# Side-chain changes in an antibody against a Halobacteriovorax protein

A surface of helices and loops poses a mixed chemical problem: a binder must accommodate charged side chains, exposed backbone and small nonpolar patches, while compensating for the water it displaces. The site considered here belongs to a large polyvalent protein associated domain-containing protein from unclassified Halobacteriovorax, and the binder is an antibody Fv. All structures and binding outcomes are computed predictions, and none comes from an assay.

The target sequence, possibly one domain of the protein, is: MKKSFTFASHNKAPERNIDSIKFEVKKYITRERKKKLPEGTDYWDFDCKIGADESVSEKIDLKEIGKNIDNLFTEGHSGFYLEILAKAAYKSNVKETTKKK

The starting antibody is: VH: EVQLQESGPSLVKPSQTLSLTCSVTGDPVDRRIWSWIRKFPGNKLEYMGYIDGEGGTAYHPSLKSRISITRDTSKNQHYLQLSSVTTEDTATYYCANYGGLYWGEGTLVTVSA VL: DIVLTQSPATLSVTPGDSVSLSCRASQSIDKYLHWYQQKSHESPRLLIKYASTRISGIPSRFSGSGSGTDFTLSINSVETEDFGMYFCQQSDQQILTFGGGTKLEIK

Backbone model:
């Protein structure tokens, strides 16, 4: 996902639109985690970036997305840029003796 | 850093239109959601309305017939207009971002004959 | 409109006292309740967002709690710089409203 969001809403307060945005993001991550893993990998991990726009976006942990959206809104930004790129990963203490490519 | 400064007349006569300017520095005016809030004598706050990054507005229902919030991206300013004022509109007027993190210093407007 | 009722209207304390300020909403506003401080001749200062989230730079003696209709701002060991007005504000509805305020003053 590489997407710009706006907080504006036609029929509810901007703060209420944040919940809809967070739900959209959660739904995207859930869908990506259900995809078939490449051979030899254990789980889907994610590289995430967020900022007021793409040019000022910075890396964040996946679990910090909600907090960063809230902070951008509290600072009064009218929207933000969010990037979430899935990557296949290994568990740190798992041995892959037979599944390596 | 984002900074806000209100400007406009300190004295307005009843039935006239109150016009205030909020000058924004540190970010483009169309990149944020901007609000007007006023504080009456007796320390009561009223949230008057806001303008979003796309130029859409929302107003307090009691003010909806008299209020206009607008912006000018070339001057990096947003504006409050309040028509048909009475002495009950005497207040300190603030501009702020919607989330309430950045506030102007406020400007006292007195409505008096 | 959502009415926010703050109590007490005035709270007289000595520095070092711990206090609690109340805000009650006329209907459930979930967590969408925020706290502001305003000292004499100053603009409002945001303290707490979403009932309990302290804004960066706000001293840890300030804390918020509650959800639904009943909310509390607590100040542990009031300092002389804490005297002034305190307002709650809701953002559950498109029409934002403030409470009537609590004045925190020196005894």
């Amino acid at each position: 996902m590489k997407k710009s969001f706006t907080f504006a809403s036609h029929n509810k307060a901007p703060e209420r639109n944040i919940d809809s945005i967070k739900f959209e993001v959660k739904k995207y991550i859930t869908r990506e985690r259900k995809k078939k893993l490449p051979e030899g990998t254990d789980y889907w991990d994610f590289d995430c970036k967020i900022g007021a726009d793409e040019s000022v976006s910075e890396k964040i942990d996946l679990k910090e997305i909600g907090k960063n959206i809230d902070n951008l809104f509290t600072e009064g930004h009218s929207g933000f840029y969010l990037e979430i790129l899935a990557k296949a990963a290994y568990k740190s203490n798992v041995k892959e003796t037979t599944k390596k490519k | 850093e984002v900074q806000l400064q209100e400007s406009g007349p300190s004295l307005v006569k009843p039935s006239q239109t109150l016009s205030l300017t909020c000058s924004v520095t540190g970010d483009p005016v169309d990149r944020r959601i901007w609000s007007w809030i006023r504080k009456f004598p007796g320390n009561k706050l009223e949230y008057m309305g806001y303008i979003d990054g796309e130029g859409g507005t929302a107003y307090h229902p009691s003010l909806k017939s008299r209020i206009s919030i607008t912006r000018d991206t070339s001057k990096n300013q947003h504006y409050l207009q309040l028509s048909s004022v009475t002495t009950e509109d005497t207040a300190t007027y603030y501009c702020a971002n919607y989330g309430g993190l950045y506030w102007g210093e406020g400007t006292l407007v007195t409505v008096s004959a | 409109d959502i009415v926010l009722t703050q109590s007490p209207a005035t709270l007289s304390v000595t520095p070092g006292d711990s206090v609690s300020l109340s805000c009650r909403a006329s209907q459930s506003i979930d967590k969408y309740l925020h706290w502001y401080q305003q000292k004499s001749h100053e603009s409002p200062r945001l303290l707490i967002k979403y009932a309990s989230t302290r804004i960066s730079g706000i001293p840890s003696r300030f804390s918020g709690s509650g959800s639904g209709t009943d909310f509390t701002l607590s100040i542990n060991s009031v300092e002389t710089e804490d005297f002034g007005m305190y307002f709650c504000q809701q953002s559950d509805q498109q029409i934002l409203t403030f409470g009537g305020g609590t004045k925190l003053e020196i005894k």

The prefixes H: and L: mark the antibody's heavy and light chains, and unprefixed residues belong to the target. Numbering runs sequentially along each chain rather than following an antibody scheme. Each variant is compared with the parent sequence, the best design up to that point.

## L:Tyr32Arg

Our model estimates that L:Tyr32Arg strengthens binding, and the change is kept. In CDR-L1, tyrosine rests against Arg16 and hydrogen-bonds to Asp19. Arginine instead contacts Glu15 and forms a salt bridge with Asp19, which probably outweighs its proximity to the positive Arg16. Framework residue L:Lys49 also gains hydrogen bonds to Asn71 and Thr74.

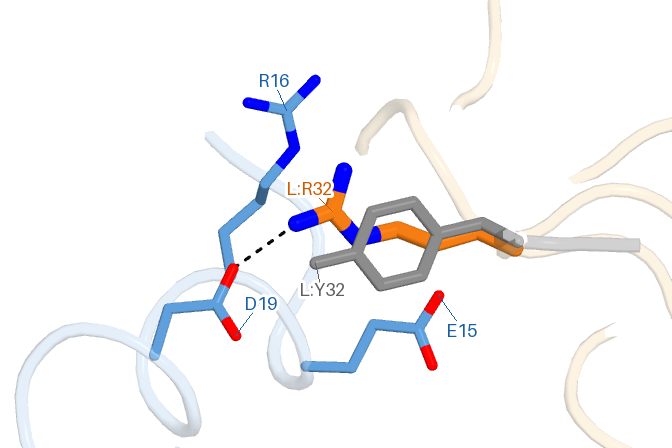
L:Tyr32Arg, with the old side chain in gray, the new one in orange, and target residues Glu15, Arg16 and Asp19 in blue. Dashes in these pictures mark polar contacts in a single prediction; the text counts only contacts that most of the models share.

## L:Ile55Pro

Taken alone, L:Ile55Pro is predicted to loosen binding, and it is discarded. This CDR-L2 isoleucine only grazes Thr74. The proline variant yields no reliable model of the complex, so contacts cannot explain the loss, although proline may constrain the backbone unfavorably.

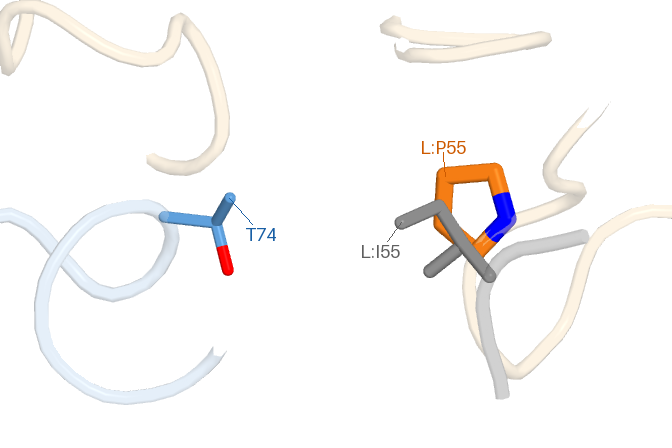
L:Ile55Pro, shown with Thr74.

## H:Tyr98Arg

When introduced into this binder, H:Tyr98Arg greatly improves predicted binding, and it enters the parent sequence. Both side chains lie against Pro14 and Phe73 from CDR-H3, but arginine adds a salt bridge to Glu15. Its hydrocarbon stem and charged tip seem well matched to a nonpolar patch beside an acid, even though hydrogen bonds from H:Asn97 to Glu75 and from L:Tyr50 to Glu15 disappear.

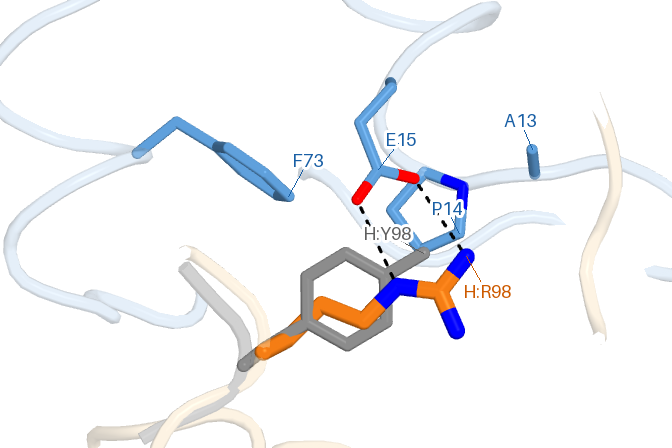
H:Tyr98Arg beside Pro14, Glu15 and Phe73.

## H:Arg31Ile/H:Asn97Arg

Our model estimates that this pair diminishes binding, so neither change is kept. Isoleucine in CDR-H1 gives up a salt bridge to Asp53 and hydrogen bonds to Ser78, while nearby H:Ile33 loses its backbone bond to Gly76. The new CDR-H3 arginine adds a bond to the Glu75 backbone. The CDR-H1 losses may dominate, but the two effects are not separated.

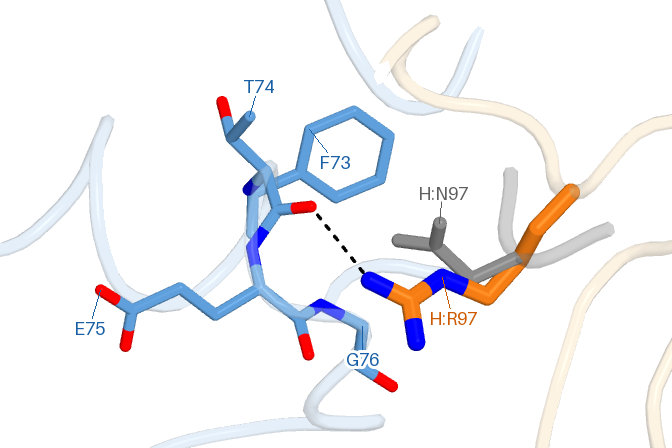
H:Asn97Arg beside Thr74, Glu75 and Gly76.

## H:Asp27Thr/H:Gly99Ser

This variant is expected to bind more tightly than the parent sequence, and both changes carry forward. In CDR-H3, glycine scarcely reaches Phe73 and Thr74, whereas serine sits against both and hydrogen-bonds to the Thr74 backbone. The CDR-H1 change removes only a marginal contact with His77. Serine offers the more visible explanation, though neither change is tested alone.

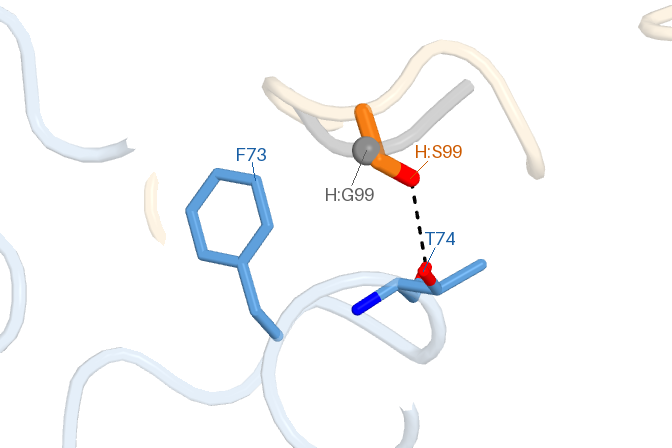
H:Gly99Ser with Phe73 and Thr74.

## H:Pro28Ser/L:Leu96Ser

Introduced together, H:Pro28Ser and L:Leu96Ser improve predicted binding, and both are retained. Neither position, in CDR-H1 and CDR-L3 respectively, touches the target consistently before or after. H:Tyr50 gains contact with Pro14, suggesting an indirect adjustment of the loops, but the cause remains unclear.

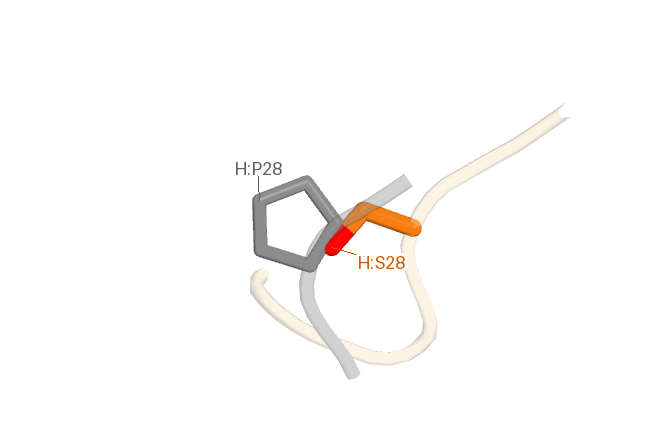
H:Pro28Ser, with no target residue near enough to draw.

## H:Arg32Tyr/H:Ile33Phe

Our model estimates that these CDR-H1 changes weaken binding, and they are dropped. Tyrosine exchanges arginine's hydrogen bond to His77 for one to the Glu75 backbone. Phenylalanine keeps isoleucine's contacts with Pro14 and Ser78 and adds Phe7, Ala8 and Phe73. However, H:Tyr50 leaves Pro14, and the bonds from H:Asn97 to Thr74 and L:Lys49 to Asn71 break. The two rings may gain local contact at the expense of overall fit.

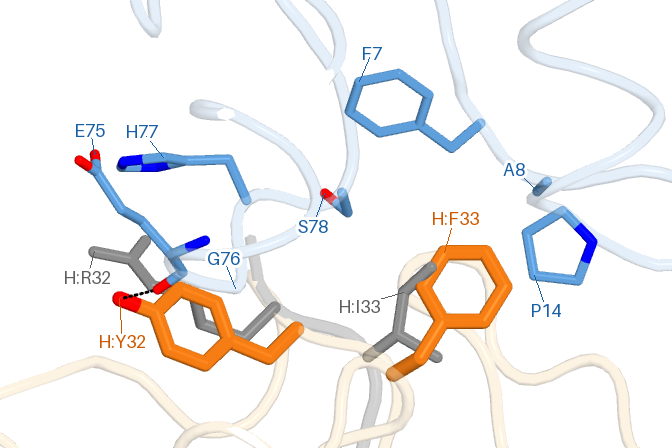
H:Arg32Tyr/H:Ile33Phe among Phe7, Ala8, Pro14 and Glu75 through Ser78.

## H:Glu54Gly/L:Gln94Glu

By prediction, this variant may well bind as tightly as the parent sequence, which stays in place. Glycine removes a glancing CDR-H2 contact with Thr6. In CDR-L3, glutamate remains against Asn11 and Lys12 but loses glutamine's hydrogen bonds to the Ser9 and His10 backbone, consistent with a side chain that lacks a donor.

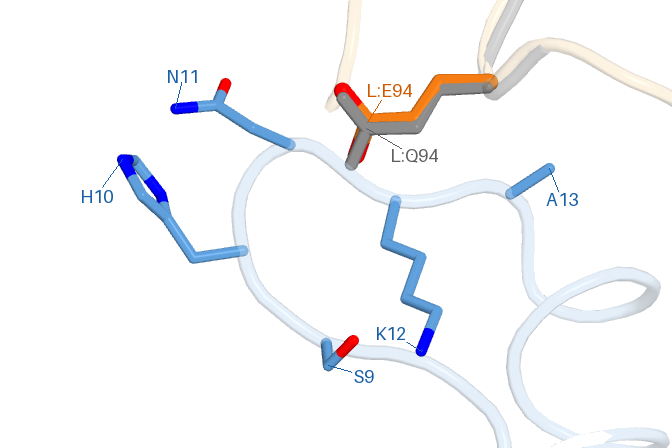
L:Gln94Glu beside the loop from Ser9 to Ala13.

## L:Gln94Thr

In this binder, L:Gln94Thr has essentially no effect on predicted binding and is not adopted. The shorter threonine replaces glutamine's contacts along Ser9 to Lys12 with a hydrogen bond to the Ala13 backbone. This target loop apparently accepts different polar arrangements.

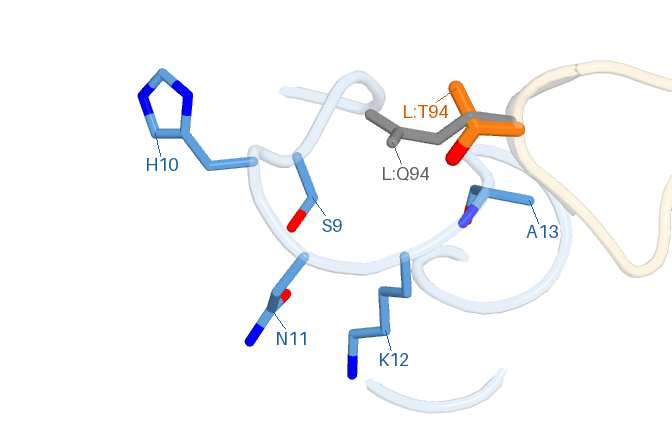
L:Gln94Thr with residues Ser9 through Ala13.

## H:Arg32Tyr/L:Gln94Ile

Our model estimates that this combination reduces binding, and it is set aside. Tyrosine again trades the His77 hydrogen bond for the Glu75 backbone, while isoleucine touches Asn11 and Lys12 without bonding to Ser9 or His10. Both variants containing H:Arg32Tyr lose the bonds from H:Asn97 to Thr74 and L:Lys49 to Asn71, which casts suspicion on the tyrosine without isolating it.

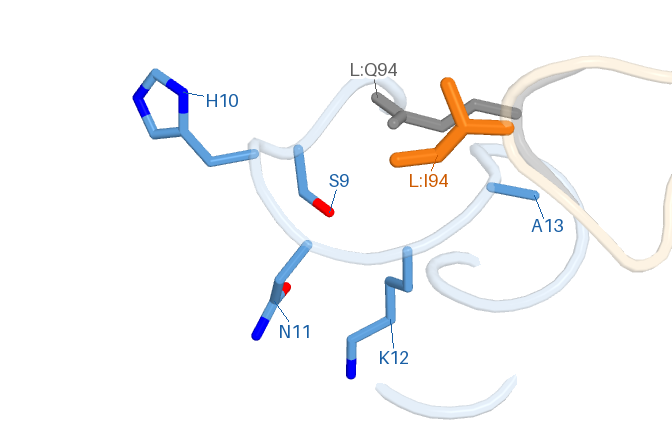
L:Gln94Ile alongside Ser9, His10, Asn11 and Lys12.

## H:Asp52Tyr

Taken alone, H:Asp52Tyr is expected to match the parent sequence in binding, and aspartate stays. Tyrosine preserves this CDR-H2 position's contact with Ala8, reaches Ser9 and hydrogen-bonds to the Ser9 and His10 backbone. The new bonds may merely repay the cost of displacing water.

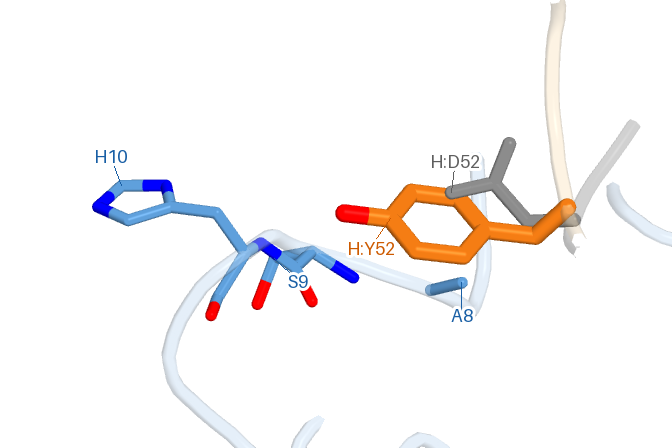
H:Asp52Tyr near Ala8, Ser9 and His10.

## H:Asn97Phe

When introduced into CDR-H3, H:Asn97Phe leaves computed binding about the same and is not retained. Asparagine's hydrogen bond to the Thr74 backbone gives way to ring contacts with Glu75 and Gly76. Packing plausibly compensates for the lost bond.

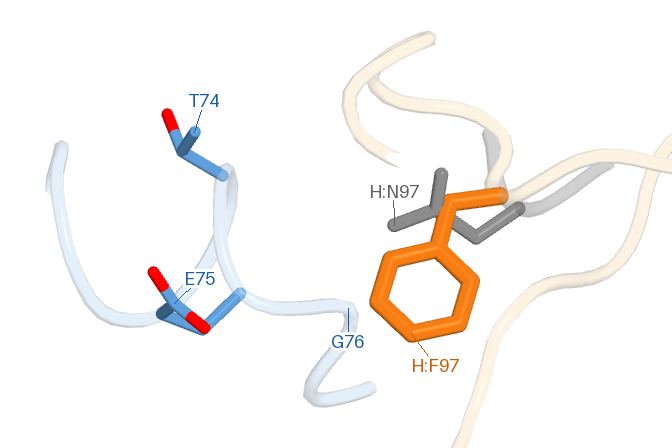
H:Asn97Phe next to Thr74, Glu75 and Gly76.

## H:Arg98Leu/H:Ser99Trp

Our model estimates that this CDR-H3 pair sharply diminishes binding, and it is rejected. Leucine still covers Pro14 and Phe73 but cannot form the salt bridge to Glu15. Tryptophan contacts Glu15, Phe73 and Thr74 but lacks serine's bond to the Thr74 backbone. Either loss could contribute, and new hydrogen bonds to Glu15 from L:Tyr50 and L:Ser91 appear insufficient to compensate.

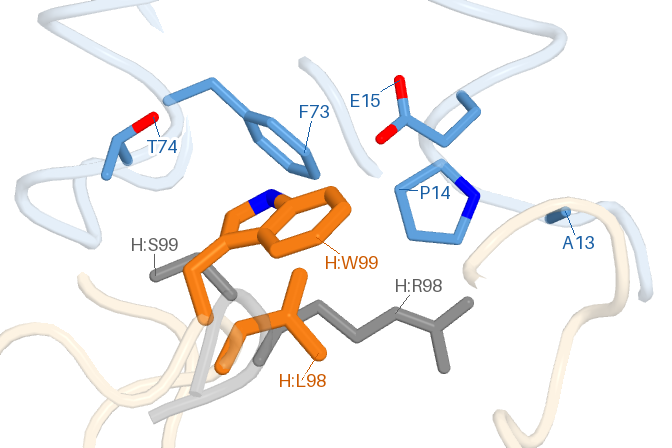
H:Arg98Leu/H:Ser99Trp with Pro14, Glu15, Phe73 and Thr74.

## H:Gly53Ile

The H:Gly53Ile variant is predicted to bind far less tightly than the parent sequence, so glycine remains. Isoleucine presses against Ser78, which this CDR-H2 glycine only brushes. Meanwhile H:Arg31 loses a hydrogen bond to Ser78, H:Ile33 loses contact with it, and H:Asn97 loses its bond to Thr74. The branched side chain probably crowds its neighbors out of position.

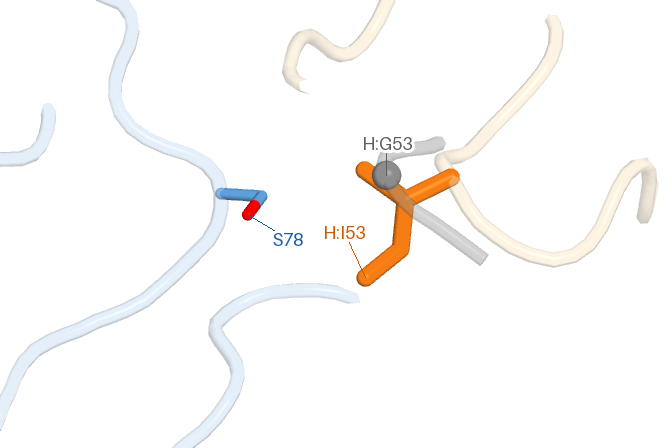
H:Gly53Ile beside Ser78.

## H:Arg98Tyr

When introduced into this binder, H:Arg98Tyr severely impairs predicted binding, and arginine stays. The reversion preserves CDR-H3 contact with Pro14 and Phe73 but removes this position's salt bridge to Glu15. Although Glu15 finds partners in L:His34, L:Lys49 and L:Ser91, the lysine gives up its bonds to Asn71 and Thr74. This single change supports the inference that Glu15 is better paired from H:98.

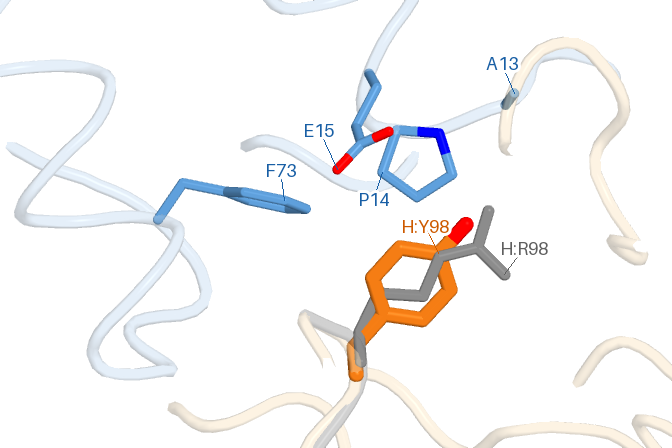
H:Arg98Tyr with Pro14, Glu15 and Phe73.

## H:Tyr50Ser

Our model estimates that H:Tyr50Ser weakens binding, and it is discarded. The CDR-H2 tyrosine lies against Pro14, whereas serine makes no lasting contact, and L:Gln94 also loses its hold on His10 and Asn11. Aromatic rings pack well against proline, so removing this one probably sacrifices useful nonpolar contact.

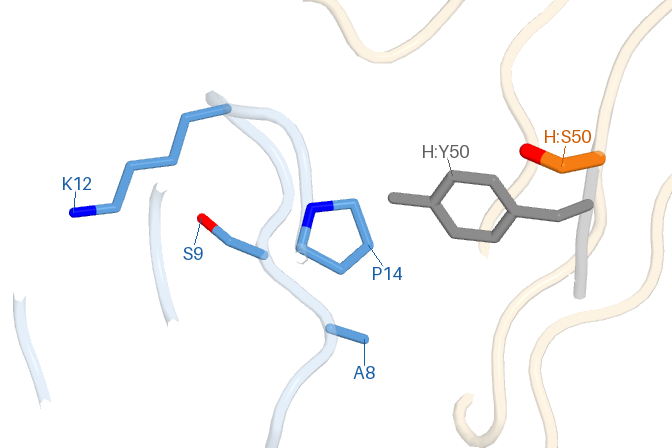
H:Tyr50Ser, shown with Ala8, Ser9, Lys12 and Pro14.

## H:Tyr50Trp/L:Tyr50His

This variant is expected to bind about as tightly as the parent sequence, and neither change is adopted. Tryptophan keeps an aromatic surface on Pro14 and also reaches Ala8. In CDR-L2, histidine loses tyrosine's contact with Glu15 and only skims Asp70. Both changes may be neutral, or their effects may cancel.

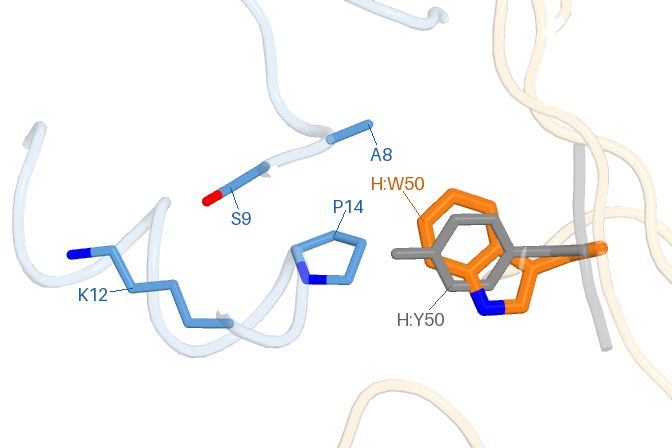
H:Tyr50Trp, shown with Ala8, Ser9, Lys12 and Pro14.

## L:Gln94His

When placed in CDR-L3, L:Gln94His makes no appreciable difference to predicted binding, and glutamine stays. Histidine keeps the His10 backbone bond and the Lys12 contact, releases Ser9 and Asn11, and meets Ala13. The position again appears tolerant.

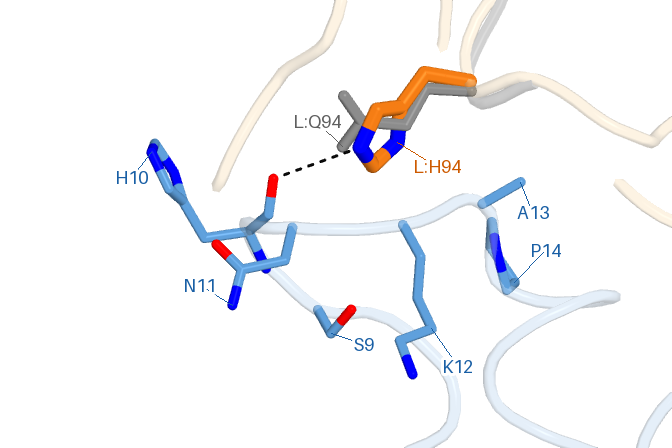
L:Gln94His beside residues Ser9 through Pro14.

## The resulting design and the preferences of the site

The best design combines L:Tyr32Arg, H:Tyr98Arg, H:Asp27Thr/H:Gly99Ser and H:Pro28Ser/L:Leu96Ser. It is predicted to bind far better than the starting antibody, and its interface is modelled with confidence.

Its sequence is: VH: EVQLQESGPSLVKPSQTLSLTCSVTGTSVDRRIWSWIRKFPGNKLEYMGYIDGEGGTAYHPSLKSRISITRDTSKNQHYLQLSSVTTEDTATYYCANRSGLYWGEGTLVTVSA VL: DIVLTQSPATLSVTPGDSVSLSCRASQSIDKRLHWYQQKSHESPRLLIKYASTRISGIPSRFSGSGSGTDFTLSINSVETEDFGMYFCQQSDQQISTFGGGTKLEIK

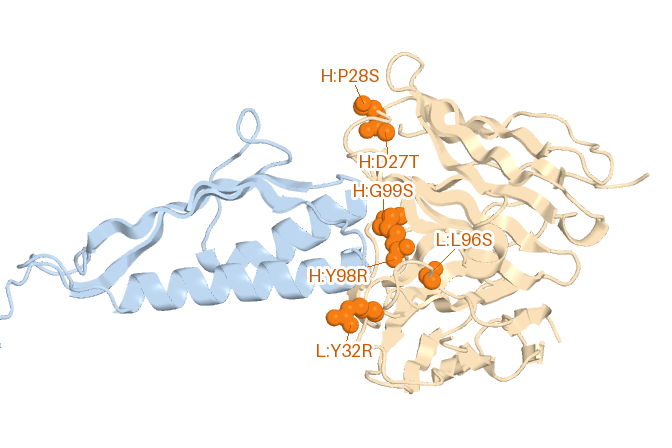
The final complex, with the target in pale blue, the binder in pale orange, and side chains that differ from the start as orange spheres.

The predictions favor positive charge facing the acidic residues Glu15 and Asp19. The clearest preference is for arginine at H:98, which pairs with Glu15 while covering Pro14 and Phe73. Arginine at L:32 meets Asp19, and the unchanged L:Asp92 pairs with Arg16. An aromatic ring at H:50 is favored against Pro14. A small polar serine at H:99 appears to suit the Thr74 backbone, and arginines at H:31 and H:32, with isoleucine at H:33, hold the loop from Gly76 to Ser78, although the evidence for these four positions comes only from paired changes.

The predictions disfavor replacing H:Arg98, shrinking H:Tyr50 to serine, putting a bulky residue such as isoleucine at H:53, or placing proline at L:55, and they cast doubt on tyrosine at H:32. Positions H:52, H:97 and L:94 accept some alternatives without gain. Overall, modelled binding benefits more from matched charges and an uncrowded fit than from additional contact alone.